# A minibinder meets an archaeal IMP dehydrogenase

The starting design is a 90-residue helical minibinder that rests its fourth helix against a largely helical patch of an archaeal inosine-5'-monophosphate dehydrogenase. Every structure here, and every gain, loss or tie, is computed rather than measured.

Target sequence: MSRKDFESSSILVKDIMTQAIISVPGETTVFQVAKMMEQGGIGAVLVKKDNNLKGIVTDRDYATKIVCNDLPSDTSVEKIMSTPLITINFDATISAAAERMTTKKIRKLGVTDNGKIIGLITSTDLVTQLSK

Starting binder: GRPDLDELFEQFLEALESEERVPDVEDFRRRFRRLFERARREGEGMSPSELLAEFKFIIGKMADHDELSPELILAMVRLVEALRRAARAE

Predicted structure:
């Protein structure tokens, strides 16, 4: 059995990212997004405007932004989204992803290939990979 | 390895001390401290490969909780990378 080269086997963002991302228009309500999260079993959606992904809304935002501020359920997600969407290149290392999350004080990054969002990577994805 | 593993252990423990939202975090703190003390023990110290395996097992149990701070995760990444380098050098 040939041994793998540890130095060339660094784990990249593309190796663990979620590729099936859900995006919604900015005028989509927080109620509609909550239904999508619950029905789809997902913790985040991306928010788009003019065919560009501009931000992200997470299930955590429901406690910290929506409920805490007593916002109505018909509030548009663009009013509470985290923007701009912070990203990392698909061929970056998971160490670089962890550094960016720390520096930007965020838990999720959009993943880009040539400027286009192709996926999402989360802090949970990193920990899960490190434990393998 | 190049980085002082003791220094990285302390940085990891420091990040873990700041965690407030992880359920049963005190149990995890005790587990990691016990592990690092075993790793430092003379004559019966763990190899880097053994330490890495034990470290991964404990963080795997933490991974069931999605409240880990980015600072803690960065400390995890740094320590895992250093342990992998040490394991290759043995």
């Amino acid at each position: 059995m040939s041994r793998k080269d540890f130095e060339s086997s660094s784990i990249l963002v593309k190796d663990i990212m979620t590729q099936a991302i859900i995006s919604v228009p900015g005028e989509t309500t927080v109620f509609q997004v909550a239904k999508m999260m619950e029905q789809g079993g997902i913790g985040a959606v991306l928010v788009k405007k003019d065919n560009n992904l501009k931000g992200i809304v997470t299930d955590r935002d429901y406690a910290t932004k929506i409920v805490c501020n007593d916002l109505p359920s018909d509030t548009s997600v663009e009013k509470i989204m985290s923007t701009p969407l912070i990203t990392i290149n698909f061929d970056a290392t998971i160490s670089a992803a962890a550094e960016r999350m720390t520096t930007k004080k965020i838990r999720k990054l959009g993943v880009t290939d040539n400027g286009k969002i192709i996926g999402l990577i989360t802090s949970t994805d990193l920990v899960t990979q490190l434990s393998k | 390895g190049r980085p002082d593993l003791d220094e990285l252990f302390e940085q990891f423990l420091e990040a873990l001390e700041s965690e407030e939202r992880v359920p049963d975090v005190e149990d995890f703190r005790r587990r990691f401290r016990r592990l690092f003390e075993r790793a430092r023990r003379e004559g019966e110290g763990m190899s880097p490969s053994e330490l890495l395996a034990e470290f991964k097992f404990i963080i795997g149990k933490m991974a069931d909780h999605d409240e880990l701070s980015p600072e803690l995760i960065l400390a995890m990444v740094r320590l895992v990378e250093a342990l992998r380098r040490a394991a290759r050098a043995e």

Along binder helix 4, P70, E71 and L74 cover target A98, E99, M101 and T102, while I73, M76, V77 and V80 meet a hydrophobic strip of target L126, V127 and L130. On helix 3, K56 and I59 reach the end of the target chain, around its S131. In the loop between these helices, E67 pairs with target R60, and the L68 backbone hydrogen-bonds to target R107. Residues belong to the binder unless marked as the target's.

## The helical face and its charged rim

Should D4A, R21E and V25P together make binding worse? No, it is predicted to stay about the same. Positions 4 and 25 make no lasting contact. E21 removes a positive charge near target R60, but I59 and M76 each lose some packing, which may offset any benefit. The starting design stays.

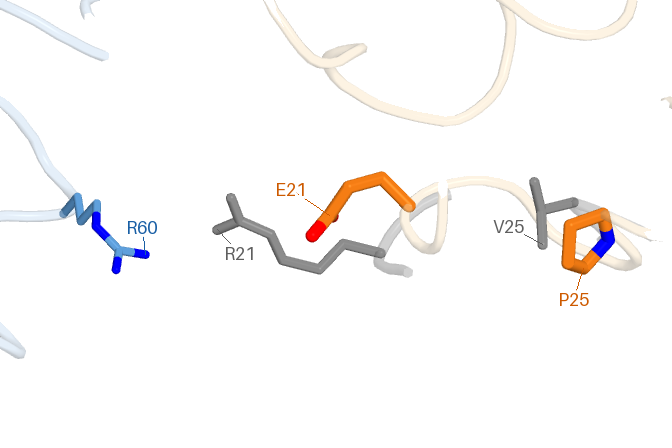
R21E and V25P near target R60, with old side chains gray, new ones orange and target residues blue. Throughout, dashed lines are the polar contacts of just the one model drawn; the discussion ignores those that don't recur across predictions.

What do I59T and L74Y do to affinity? They lower the prediction. I59 sits against target L130 and S131, and L74 against target A98, E99 and T102, but the variant cannot be placed reliably. Threonine offers less hydrophobic surface and tyrosine needs more room, so either could be responsible.

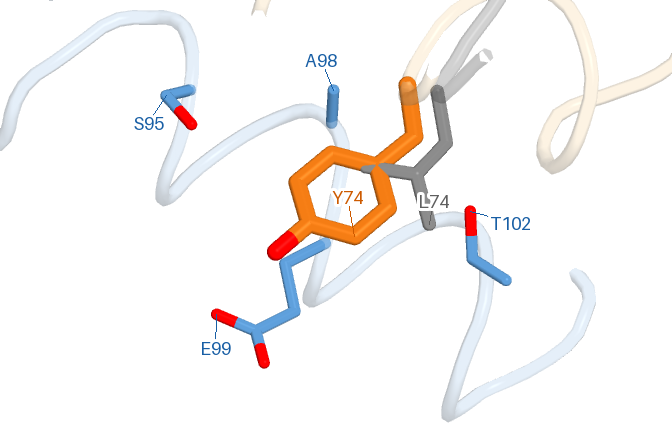
L74Y beside target S95, A98, E99 and T102.

What's the verdict on K56L with E67W? Unfavorable: weaker predicted binding, with no dependable pose. Leucine cannot make the hydrogen bond from K56 to the backbone of target K132, and tryptophan cannot form the salt bridge to target R60. Both losses are plausible causes.

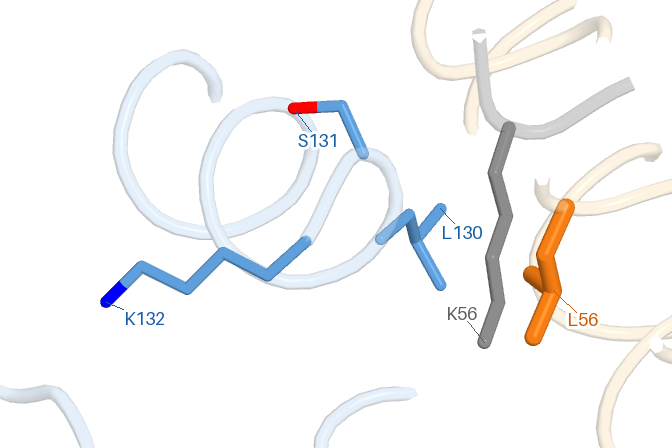
K56L beside target L130, S131 and K132.

## Around the connecting loop

Would R21K, E67D and R78D be a step backward? No, the prediction stands still. K21 remains near the like charge of target R60, and the shorter D67 still forms its salt bridge there. Position 78 trades a graze of target E99 for one of target S95. The main interface chemistry seems preserved.

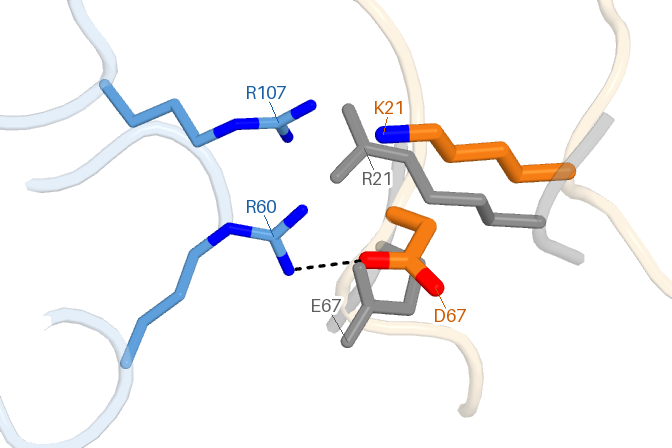
E67D and R21K with target R60 and R107.

Should we expect weaker binding from L68E, P70H and M76L? No, much the same. E68 keeps the backbone bond to target R107, which needs no particular side chain. H70 leaves target M101 but reaches the target's K105, I106 and R107. Meanwhile, position 76 loses its packing against target V127 and K56 loses its hydrogen bond, so gains and losses may cancel.

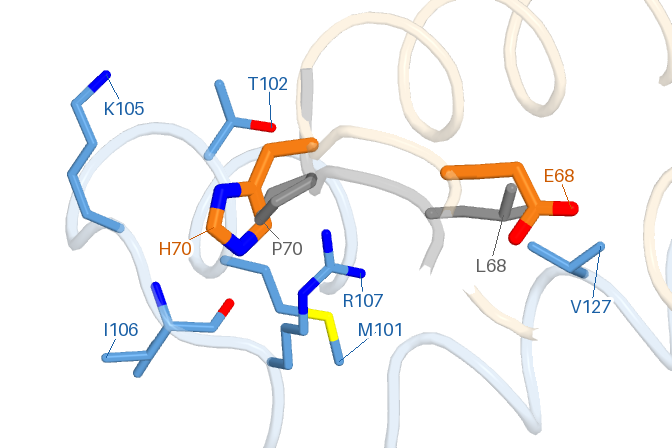
P70H and L68E among target M101, T102, K105, I106, R107 and V127.

How do R21E, L68Y and V80I affect affinity? It is predicted to fall, and the binder's placement becomes uncertain. R21E also appears in a neutral round, so suspicion leans toward extra bulk at position 68, beside target V127, or position 80, beside target L130.

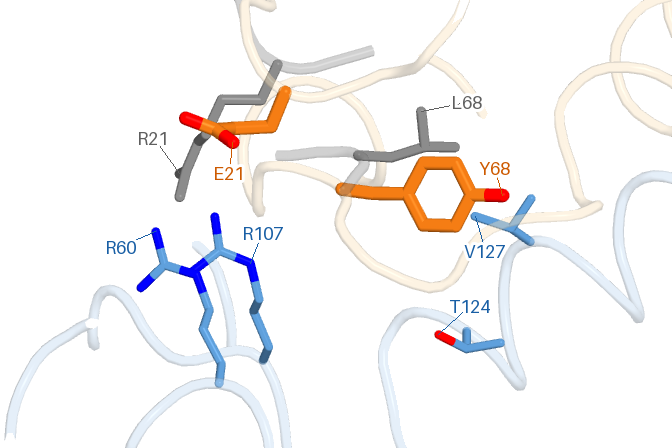
L68Y and R21E with target R60, R107, T124 and V127.

How do K56L, D66E and E71D fare? Modelled binding weakens, and no convincing pose emerges. D66 only brushes target R107 and T124, E71 rests on target T102, and both stay acidic. K56L is now shared by two setbacks, hinting that the lysine matters, though it is never changed alone.

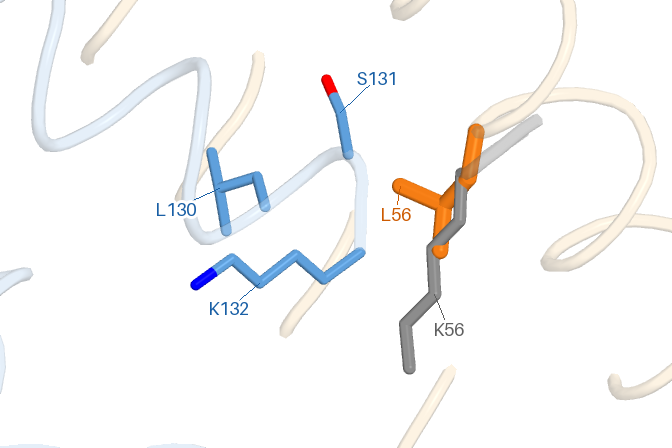
K56L next to target L130, S131 and K132.

Do R21K and L68M set the binder back? No, predicted binding holds level. Flexible, hydrophobic methionine does leucine's job against target V127 and keeps the backbone bond to target R107. K21 stays close to target R60. The start remains the best design so far.

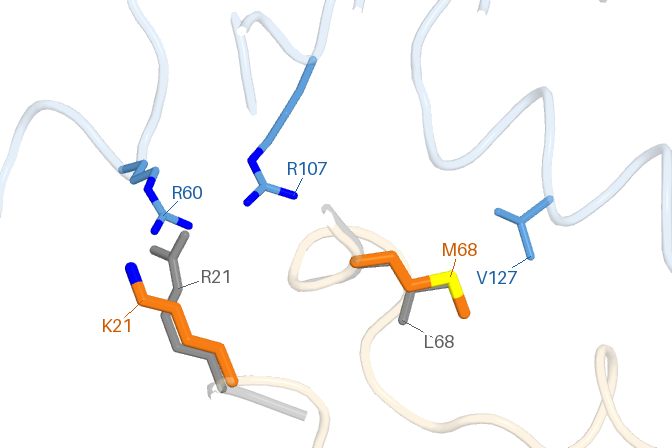
L68M and R21K with target R60, R107 and V127.

## The scaffold and the edges of the site

Should E7R, F28E and S49A bind worse than the best design so far? No, they are predicted to bind better, and all three are carried forward. None of these positions holds a target contact before or after. Elsewhere, M76 gains target L130 and A63 slips from target V127. The contacts do not really explain the improvement.

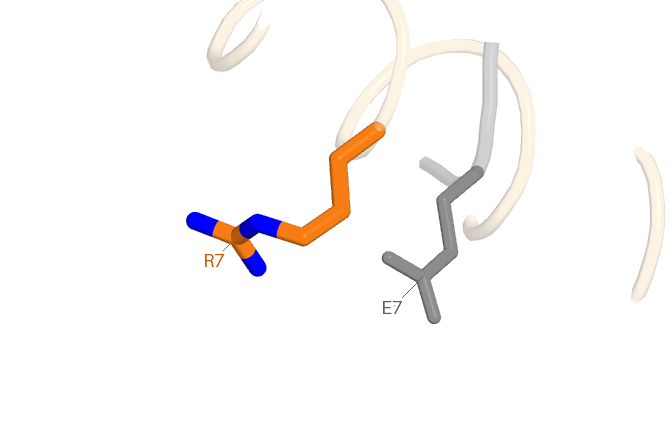
E7R, with no target residue close enough to draw.

What happens to affinity with A63T and E71L? The computed affinity drops. T63 presses on target V127, which alanine only skims, but L71 has less contact with target T102 than glutamate does. M76 also loses target V127 and L130, perhaps costing more than threonine gains.

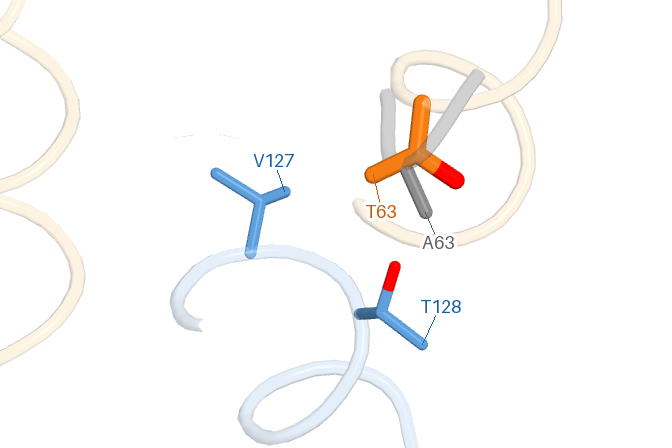
A63T beside target V127 and T128.

What's the call on L68D, E71T and R78Y? Far weaker predicted binding, without a trustworthy pose. In the best design so far, R78 forms a salt bridge with target E99, which tyrosine cannot keep. The L68 backbone bond to target R107 and the E71 contact with target T102 may also suffer. Earlier rounds tolerate E68 and D78, so charge alone is an incomplete explanation.

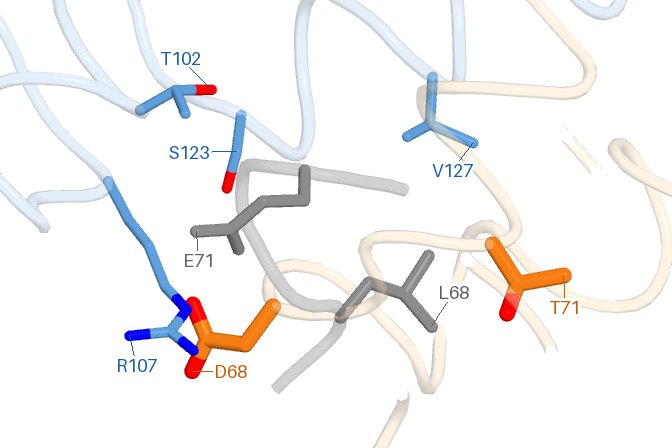
L68D and E71T, laid onto the earlier design's pose, with target T102, R107, S123 and V127.

Would E67D with A75L be a step backward? No, a predicted step forward, and both are kept. D67 retains the backbone bond to target R107, while neighboring D66 gains a salt bridge to target R60. Position 75 stays clear of the target. The new charge pair may help, but neither mutation can be credited alone.

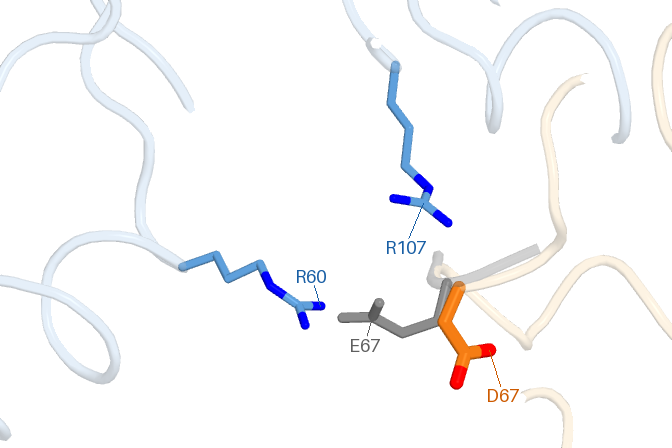
E67D near target R60 and R107.

## Helix 4 and its neighbors

Should K56R with L74A weaken binding? Yes, it is expected to fall below the best design so far. R56 still lies against target S131 and K132 and bonds to the backbone of target L130. A74 keeps target A98 but loses target E99, whose salt bridge with R78 also disappears. Shrinking the leucine looks the likelier cost.

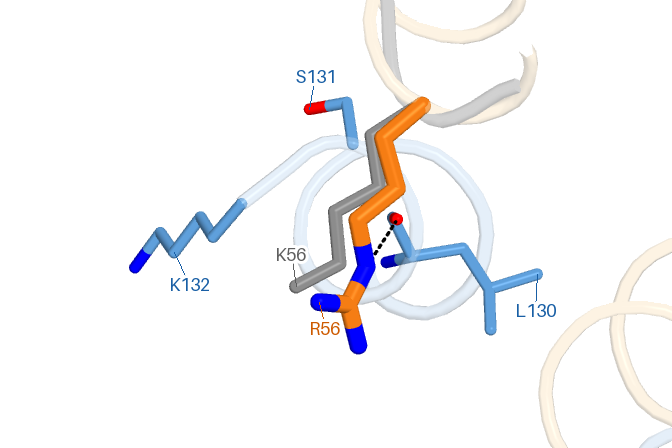
K56R beside target L130, S131 and K132.

What do G60Q, P70H and E71R do to affinity? They lower it in the model. Q60 settles against target S131, H70 adds the target's K105, I106 and R107, and position 71 still only grazes target T102. These added contacts do not explain the decline, although extra positive charge near a basic patch could contribute.

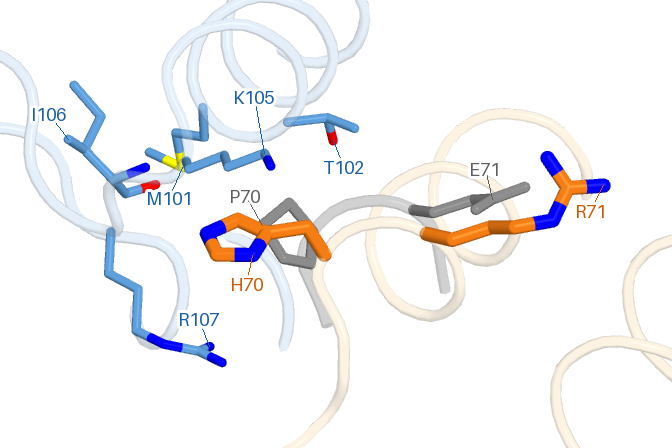
P70H and E71R with target M101, T102, K105, I106 and R107.

What's the verdict on L51I, I73V and R85E? Favorable: stronger predicted binding, so all three carry forward. The smaller V73 gives up target S123 but keeps target L126 and V127. P70 now reaches target R107, while D66 loses its salt bridge. Valine may let the helix seat better, though positions 51 and 85 could contribute without touching the target.

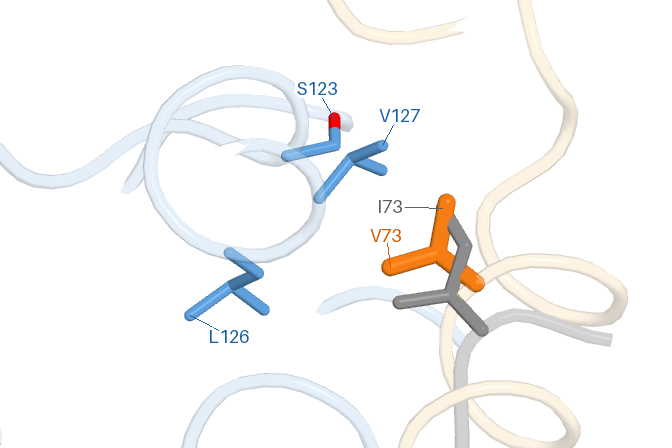
I73V against target S123, L126 and V127.

Do D67Y and R84D lose ground? No, modelled binding is about level, and neither is adopted. Y67 gives up the backbone bond to target R107 for a glancing touch, and D84 just reaches target S9. That particular bond appears dispensable here.

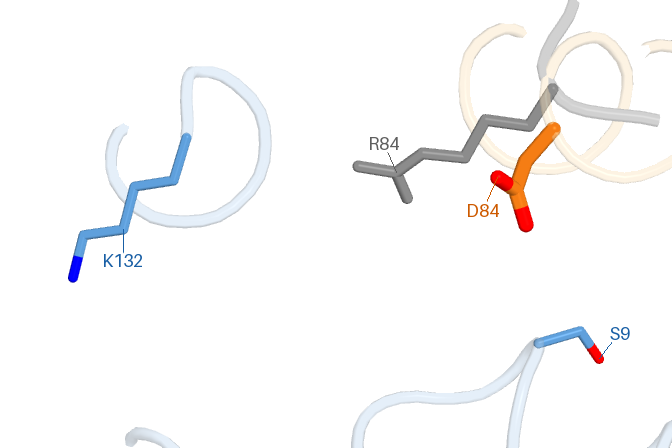
R84D with target S9 and K132.

Should V77Y, R84Y and R88A bind worse? Yes, far worse by prediction. V77 fits against target S95 and L130, whereas Y77 leaves the serine and extends to the target's S8, I94 and L126. Y84 picks up target M1 and F6, and position 88 stays out of contact. K56 loses target S131 and R21 approaches the like charge of target R107, suggesting that the rings shift the binder unfavorably.

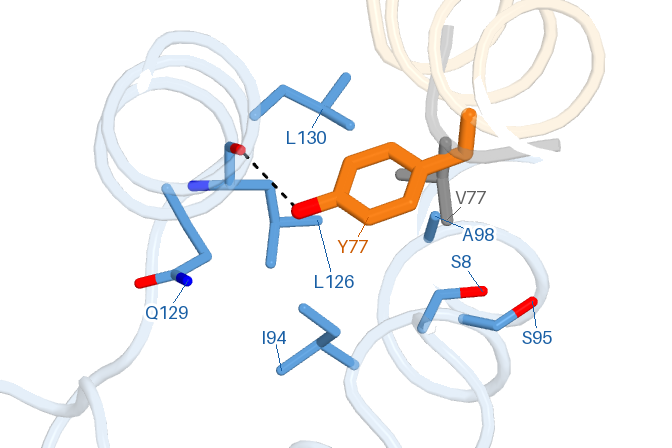
V77Y among target S8, I94, S95, A98, L126, Q129 and L130.

## What this target wants

The best design overall carries E7R, F28E, S49A, L51I, E67D, I73V, A75L and R85E. It is predicted to bind far better than the start, with a confidently modelled interface.

Final binder: GRPDLDRLFEQFLEALESEERVPDVEDERRRFRRLFERARREGEGMSPAEILAEFKFIIGKMADHDDLSPELVLLMVRLVEALREAARAE

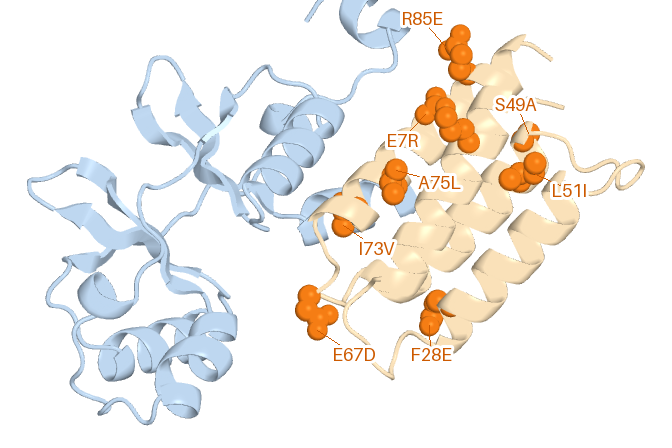
The final complex, with the target pale blue, the binder pale orange and the changed side chains as orange spheres.

The predictions favor a compact, aliphatic face on helix 4. P70 sits at target M101, T102 and R107, and L74 spans target A98, E99 and T102. V73, M76, V77 and V80 cover the strip of target L126, V127 and L130. On helix 3, they favor keeping a hydrogen-bonding lysine at 56 and a hydrophobic isoleucine at 59.

The loop holds target R107 through its backbone and tolerates some variety, including leucine, methionine or glutamate at 68. Glutamate is the safest choice at 71, since every round replacing it fares worse.

The predictions argue against tyrosine at 68, 74 or 77, aspartate at 68, alanine at 74 and leucine at 56, though each comes bundled with other mutations. Extra contacts do not reliably help: the favored designs pair modest interface changes with mutations away from the target.